# Designing a minibinder against a cyclophilin-like domain

The target was a cyclophilin-like domain-containing protein from Ramlibacter albus.

Target sequence: MKIVIEIDGKPIAATLDDTTMGREFAAMLPLTLTLTDYGNMEKVAELPRKLAPRDAPRGADPDIGDIAYYPAWGKVRIFYKDLGYLDGLVKLGSIDASIAPLQVPGPLRVVIKRLEPAR

Starting binder: MRREARRAFRVLRRLYRRMRRRLSRRERRELNRALRVLVRYLRAAGAYPPELLAEFEAEGVDPNSEDQAVDILMHAAADHGYEGVQEILRRALQ

Computed backbone of the complex, before any changes:
Amino acid sequence: MKIVIEIDGKPIAATLDDTTMGREFAAMLPLTLTLTDYGNMEKVAELPRKLAPRDAPRGADPDIGDIAYYPAWGKVRIFYKDLGYLDGLVKLGSIDASIAPLQVPGPLRVVIKRLEPAR
Amino acid sequence: MRREARRAFRVLRRLYRRMRRRLSRRERRELNRALRVLVRYLRAAGAYPPELLAEFEAEGVDPNSEDQAVDILMHAAADHGYEGVQEILRRALQ
Repeated sequence: MKIVIEIDGKPIAATLDDTTMGREFAAMLPLTLTLTDYGNMEKVAELPRKLAPRDAPRGADPDIGDIAYYPAWGKVRIFYKDLGYLDGLVKLGSIDASIAPLQVPGPLRVVIKRLEPAR
Repeated sequence: MRREARRAFRVLRRLYRRMRRRLSRRERRELNRALRVLVRYLRAAGAYPPELLAEFEAEGVDPNSEDQAVDILMHAAADHGYEGVQEILRRALQ
């Protein structure tokens, strides 16, 4: 599923995986979140409600640009550096564009929404 | 538990050397597992080093959460280098 992450009105294309967890995250959209830096490796935000992991692998080893959910924290995590394998991490999708706008230090207010055809 | 922690530290030491960035997916999972064993021991023994406790406080992380503690260690290693993290953990296991 194609989605957009808007930072200050500038869209960044992303794709959610066709998985149970990707679809459950998509069902929460649109979301307005404040992404904050965690350890200079990622942007994170708490979701307004927790996702229960279903049909998900034991963990994930995210690539740069991956969007993931960490049930232990109730947070979505967007990686802009290679951290490594994390048990319990659930991959949701990935950024399709340059990751550079997400690497800007400090809080980023974003709107995450579906990029669906008009009906 | 201490014996398991020492075995996990040897795994960590082997994997954390300068070639860590070239680890296979299997080895990256092994690294995460070794860190979890070490964290479980340090938490149970009340032996978190001051440097790690300071990082927990700075990030607002629950020191009783093994998942968050492993995550912080991985972040510290990526930001500050693996040799420094290894030395901190080695001293904590004494």

All structures and binding changes described here were predicted by computation, and none was observed experimentally.

## The edge beside target Y38

The first variant changed E to W at position 59, I to E at position 72 and A to V at position 78. Its predicted binding was weaker than that of the baseline, the starting design. Binder W59 kept the packing on target Y38 and reached G39, while binder E72 traded packing on Y38 for a hydrogen bond. Binder V78 lay against target M41, as alanine had. Elsewhere, binder R28 stopped packing on target D61, and binder D71 on target W73. These mixed changes singled out no cause.

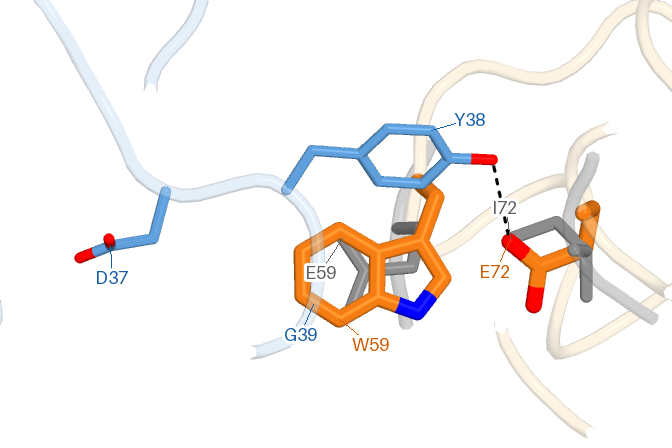
Mutations E59W and I72E near target D37, Y38 and G39, with old side chains gray, new ones orange and target residues blue. The close-ups each come from a single predicted structure, whose polar contacts are dashed; the text follows the consensus of the predictions, so the two can differ.

## Helix 4 and its surroundings

For M to V at position 74, H to F at position 75 and A to F at position 78, predicted affinity fell far below the baseline. No reliable bound arrangement emerged. In the baseline, these helix 4 residues covered target Y38, M41, L83, G84 and L86, and binder H75 hydrogen-bonded to target E42. Phenylalanine cannot make that bond, though any of the mutations could have contributed.

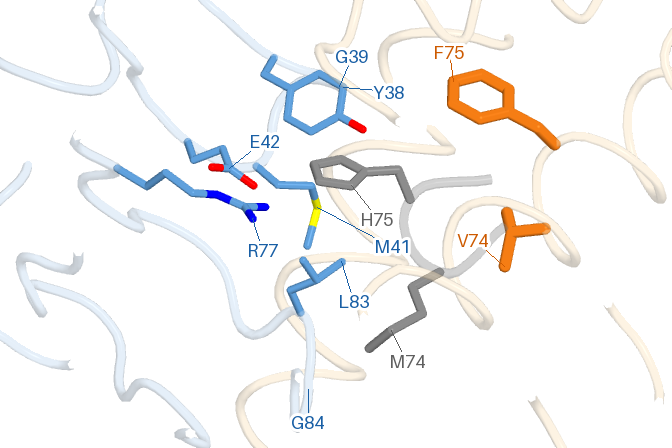
H75F and M74V laid onto the baseline pose, near target Y38, M41, E42 and L83.

Changing only M to F at position 74 was flagged as a large predicted affinity loss. Binder M74 had rested on the target loop at L83, G84 and L86, and the variant could not be placed with confidence. Both side chains are hydrophobic, so methionine's slim, flexible shape probably mattered.

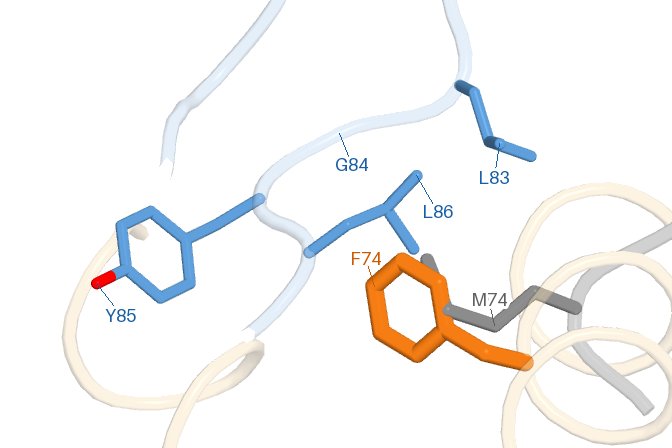
M74F beside target L83, G84, Y85 and L86.

Next came R to H at position 28, M to H at position 74 and A to S at position 78. The predicted call was sharply reduced binding, with an uncertain pose. Binder R28, on helix 2, had formed salt bridges with target D61 and D82, which a shorter, mostly neutral histidine would struggle to replace. The other mutations put polar groups at hydrophobic contacts, offering a second possible cause.

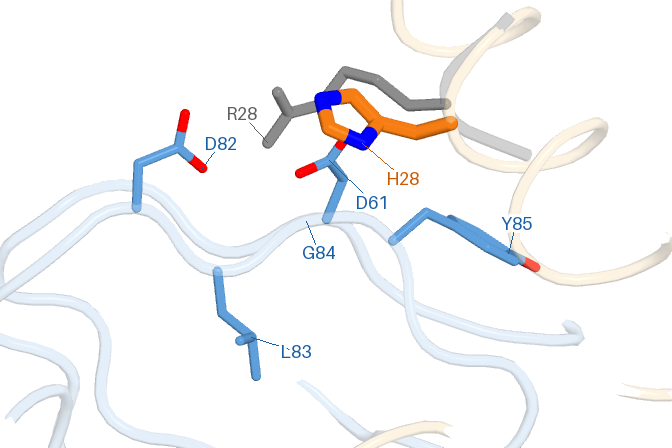
R28H laid onto the baseline pose, near target D61 and D82.

The pairing of D to F at position 71 with I to L at position 72 merited a look because it greatly impaired predicted binding. Binder D71 had made a salt bridge with target R77 and a hydrogen bond with Y38, despite lying near the like-charged E42. Losing that carboxylate seemed more serious than swapping the binder's isoleucine for leucine beside target Y38, but no dependable structure was available to check.

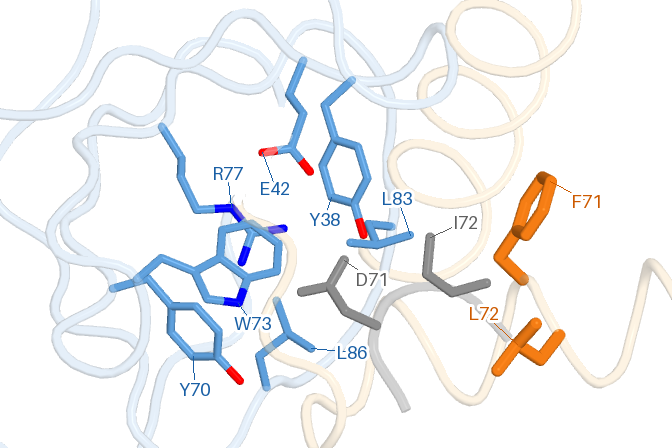
D71F and I72L laid onto the baseline pose, near target Y38, E42, W73 and R77.

## The contacts of helices 2, 3 and 4

With R to I at position 28, R to V at position 29 and E to I at position 59, modelled binding strength seemed far lower than the baseline's. The binder's position was unresolved. Its arginines had engaged target D61, D82 and Y85, and its E59 had touched target Y38. Short, branched hydrocarbons lack arginine's reach and charge, so they probably suited that acidic region poorly.

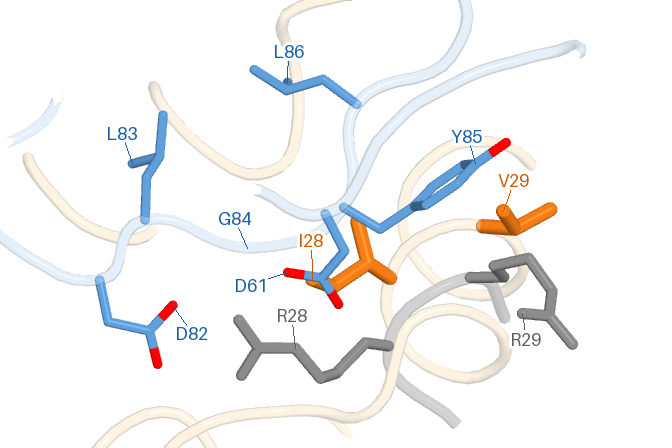
R28I and R29V laid onto the baseline pose, near target D61, D82 and Y85.

A variant with M to Y at position 74, H to R at position 75 and A to P at position 78 had much lower computed affinity. It yielded no trustworthy complex. Larger side chains may have crowded the surface around target L83, and proline, lacking a backbone NH, may have distorted helix 4 where it met target M41.

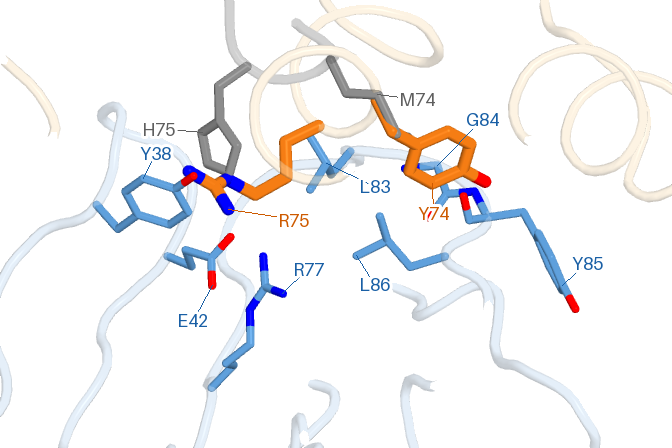
H75R and M74Y laid onto the baseline pose, near target Y38, E42, L83 and L86.

The single mutation N to I at position 32 drew a flag for a large predicted loss of affinity. Binder N32, on helix 2, had packed on target Y85 and hydrogen-bonded to its backbone. Isoleucine is similar in size but cannot satisfy a backbone polar group, which plausibly explained why the pose became uncertain.

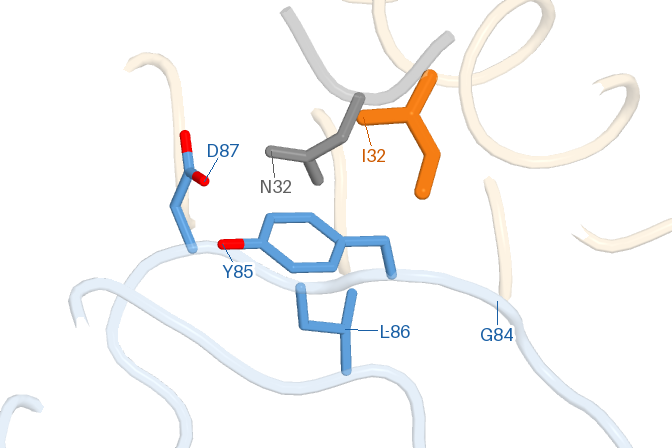
N32I beside target G84, Y85, L86 and D87.

For R to A at position 28 with H to S at position 75, the prediction was greatly reduced binding. No convincing placement was found. Alanine could not bridge to target D61 and D82, and serine was probably too short to replace the binder histidine among target Y38, M41, E42 and L83. The two effects could not be separated.

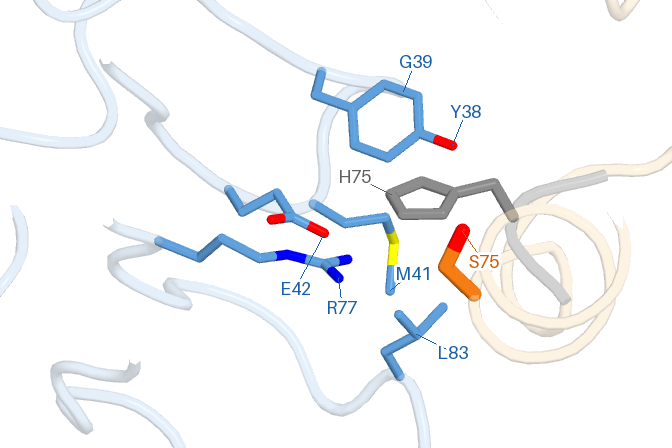
H75S laid onto the baseline pose, near target Y38, M41, E42 and L83.

## The interface rim and helix 1

E to W at position 59 with I to E at position 72 deserved attention because it improved predicted binding. Binder W59, on helix 3, spread over target Y38 and G39, and binder E72 hydrogen-bonded to Y38, although binder D71 lost its packing on target W73. A tyrosine offers both a ring and a hydroxyl, so an aromatic and a polar partner could plausibly share it. Neither mutation was tested alone, but comparison with the first variant implicated V78 in that earlier loss. This pair entered the baseline.

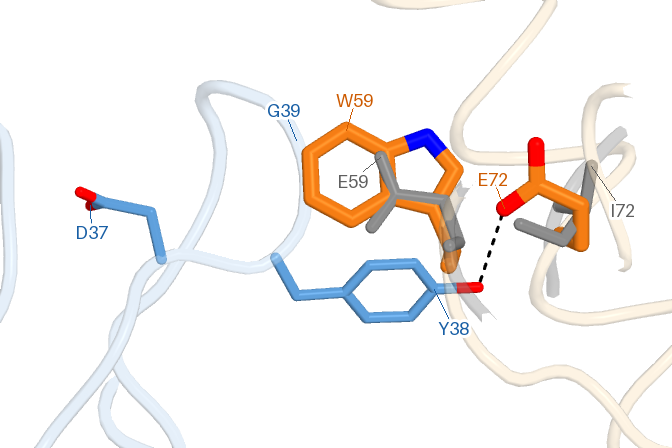
E59W and I72E beside target D37, Y38 and G39.

After R to L at position 29 and H to Y at position 75, computed binding strength seemed far below the new baseline's. The docking was unreliable. Binder R29 had leaned on target Y85, and leucine offered less reach. Tyrosine may have been too long to hydrogen-bond to target E42 from the space binder H75 had occupied.

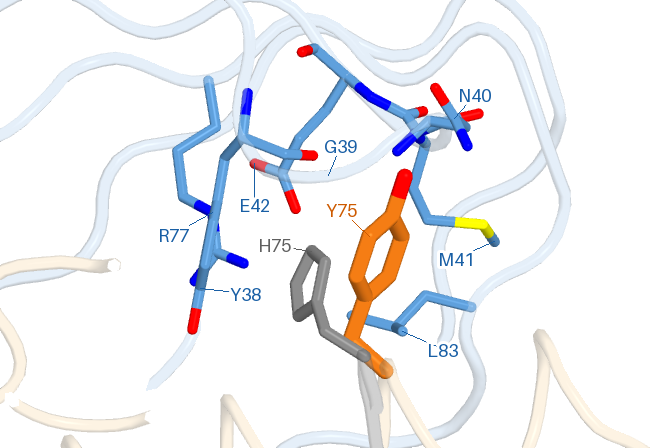
H75Y laid onto the baseline pose, near target Y38, M41, E42 and L83.

Changing E to A at position 4 gave higher predicted affinity, and the mutation was kept. Neither side chain on helix 1 made steady contact with the target. Farther away, binder V61 gained packing on target W73, and binder D71 gained a hydrogen bond to it. Alanine favors helices and may have acted through the fold, but local contacts did not explain the gain.

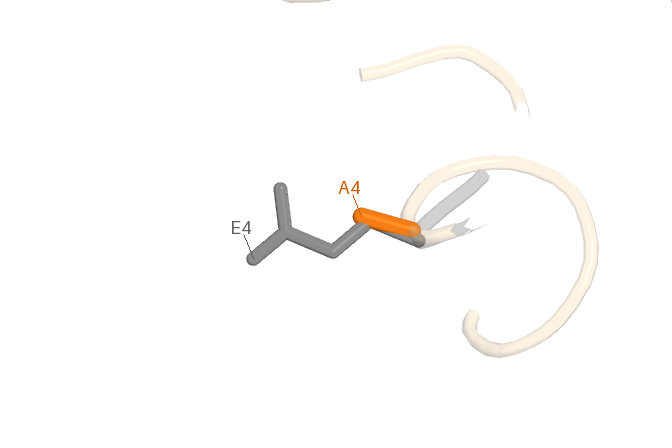
E4A, with no target residue close enough to be drawn.

## The surface around target M41 and the D82 to D87 loop

R to Q at position 28 with A to D at position 78 was flagged as a large predicted loss. Binder Q28 hydrogen-bonded to target D61 and packed on Y85, but the salt bridges to D61 and D82 were gone. Binder D78 gained a salt bridge with target K81, yet placed a charge against hydrophobic M41. Binder D71 also lost its hydrogen bond to target W73. The new contacts apparently did not make up for these costs.

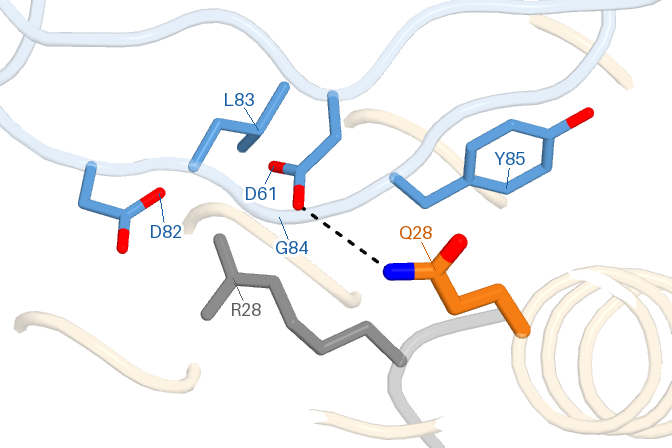
R28Q near target D61, D82 and Y85.

A to V at position 78 was then tested alone, and the predicted call was reduced binding. Valine touched target M41 just as alanine had, while binder Q68 lost packing on target A72 and binder D79 on target G39. In this background, the extra bulk may have nudged helix 4 without reaching any new partner.

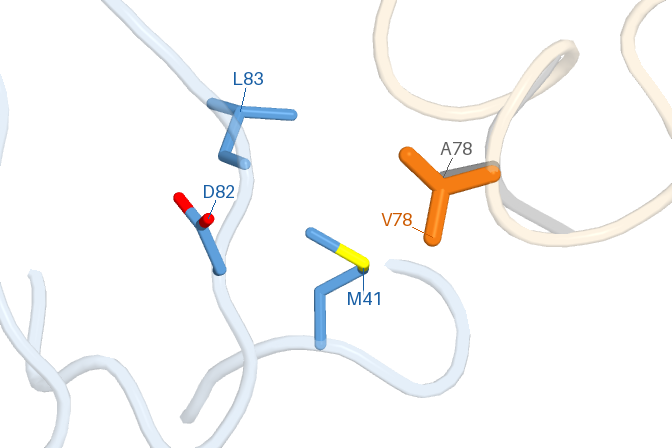
A78V beside target M41, D82 and L83.

The combination of N to R at position 32, E to A at position 72 and M to Y at position 74 was instructive because it severely impaired modelled binding. Binder R32 merely packed on target D87, losing asparagine's hydrogen bonds to the backbone of Y85 and D87. Binder A72 kept a backbone hydrogen bond to target Y38 but lost the side-chain one. Binder Y74 hydrogen-bonded to the backbone of target L83 but left G84. Binder R28 also lost its salt bridge to target D82, suggesting that helix 2 had loosened.

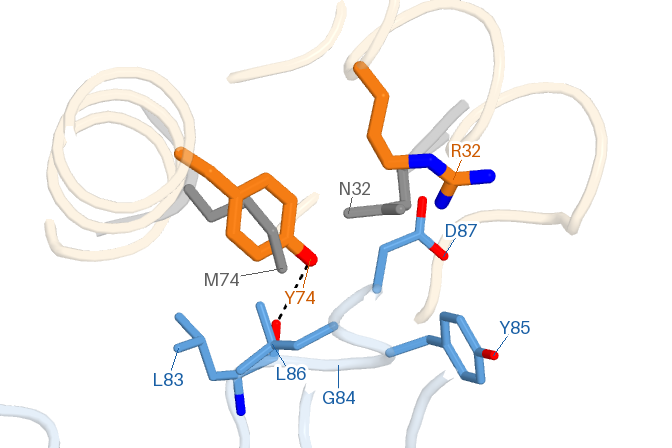
M74Y and N32R along the target loop from L83 to D87.

## Contacts near target W73, D61 and Y38

For Q to Y at position 68, predicted binding strength seemed much lower than the baseline's. Binder Q68, early in helix 4, had packed on target A72 and W73 and hydrogen-bonded to the backbone of A72. The variant had no well-defined pose, perhaps because a rigid ring could not reproduce the amide's geometry.

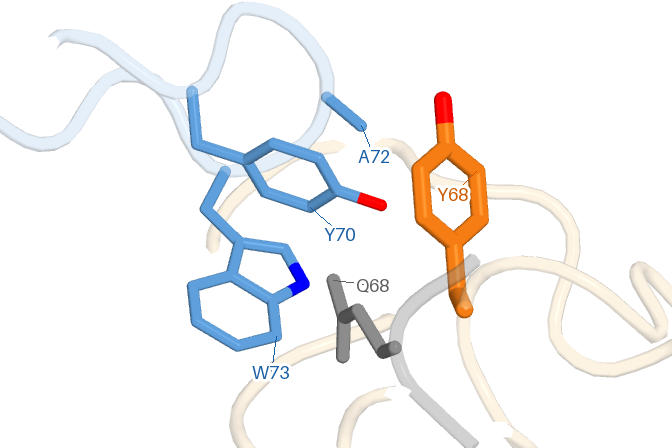
Q68Y beside target Y70, A72 and W73.

With R to H at position 28, R to T at position 36 and E to V at position 72, computed affinity was far lower. The complex could not be modelled confidently. Binder R36 had only grazed target D87, so likelier causes were the loss of binder R28's salt bridges or of binder E72's side-chain hydrogen bond to target Y38.

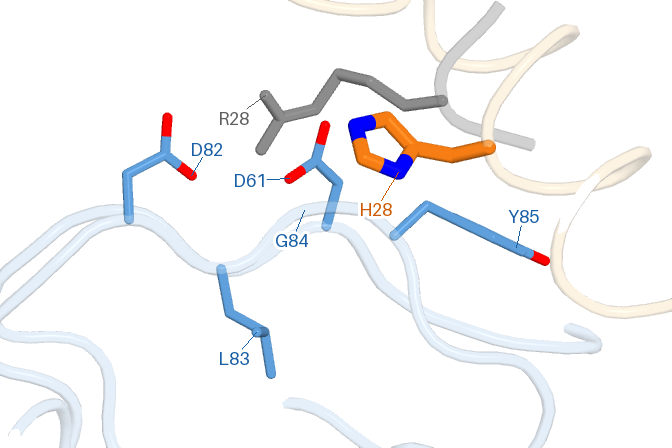
R28H near target D61 and D82.

## Helix 4 and the flanking helices

E to Y at position 55, A to V at position 78 and I to G at position 88 were together flagged as a predicted affinity gain, and all entered the baseline. Binder positions 55 and 88, on helices 3 and 5, had no steady target contact before or after. Binder V78 now reached target L83 as well as M41, and binder D79 shifted from target G39 to N40 and M41, while binder D71 left target L86. Since valine alone had been unfavorable, the other mutations may have altered how helix 4 sat, although their separate roles remained unknown.

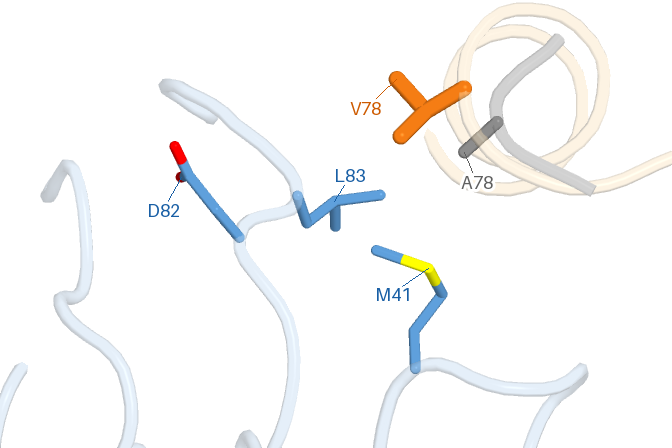
A78V beside target M41, D82 and L83.

For H to A at position 75, the predicted call was drastically reduced binding, with no secure pose. A methyl group could replace neither the histidine's packing on target Y38, M41 and L83 nor its hydrogen bond to E42. This isolated mutation supported a central role for binder H75.

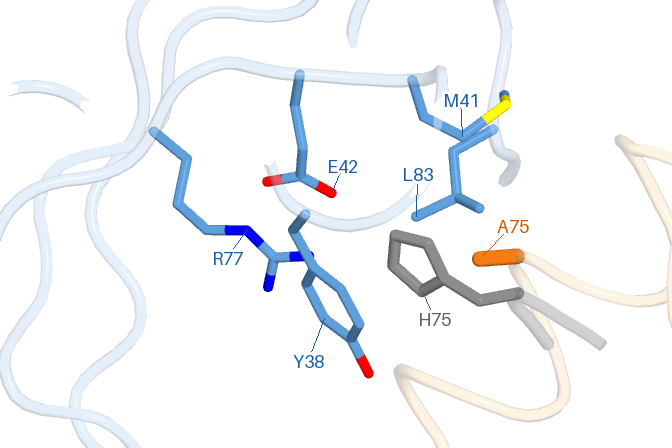
H75A laid onto the baseline pose, near target Y38, M41, E42 and L83.

## The whole interface

The best design carried A4, Y55, W59, E72, V78 and G88. It was predicted to bind far better than the starting design, and its interface was modelled with confidence.

Final binder: MRRAARRAFRVLRRLYRRMRRRLSRRERRELNRALRVLVRYLRAAGAYPPELLAYFEAWGVDPNSEDQAVDELMHAAVDHGYEGVQEGLRRALQ

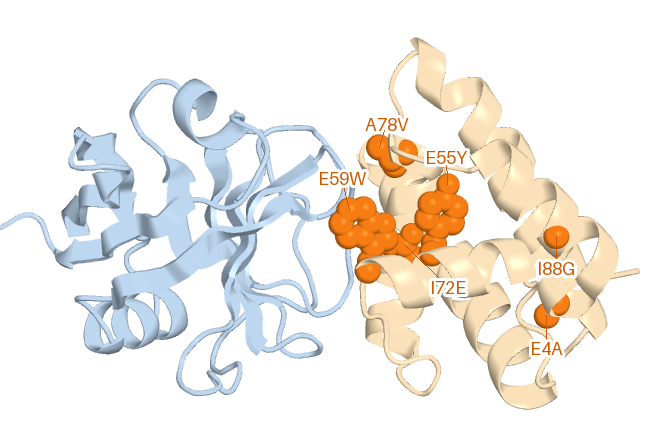
The final complex, with the target pale blue, the binder pale orange and side chains that differ from the start as orange spheres.

The predictions favored a closely fitted helix 4. Single mutations supported keeping the binder's histidine at 75 beside target E42, its flexible methionine at 74 against target L83, and its glutamine at 68 near the backbone of target A72. On helix 2, they supported asparagine at 32 for the backbone of target Y85.

Evidence from combined mutations favored arginine at binder position 28 for target D61 and D82, aspartate at 71 for target R77 and, less firmly, arginine at 29 for target Y85. Tryptophan at 59 and glutamate at 72 were favored as a pair around target Y38. Position 78 suited a small nonpolar side chain against target M41, with valine favored only alongside binder Y55 and G88.

The changes to avoid, according to these predictions, were aromatic replacements at binder positions 68 and 74, any of the tested substitutes for histidine at 75, and loss of the amide at 32 or the positive charge at 28.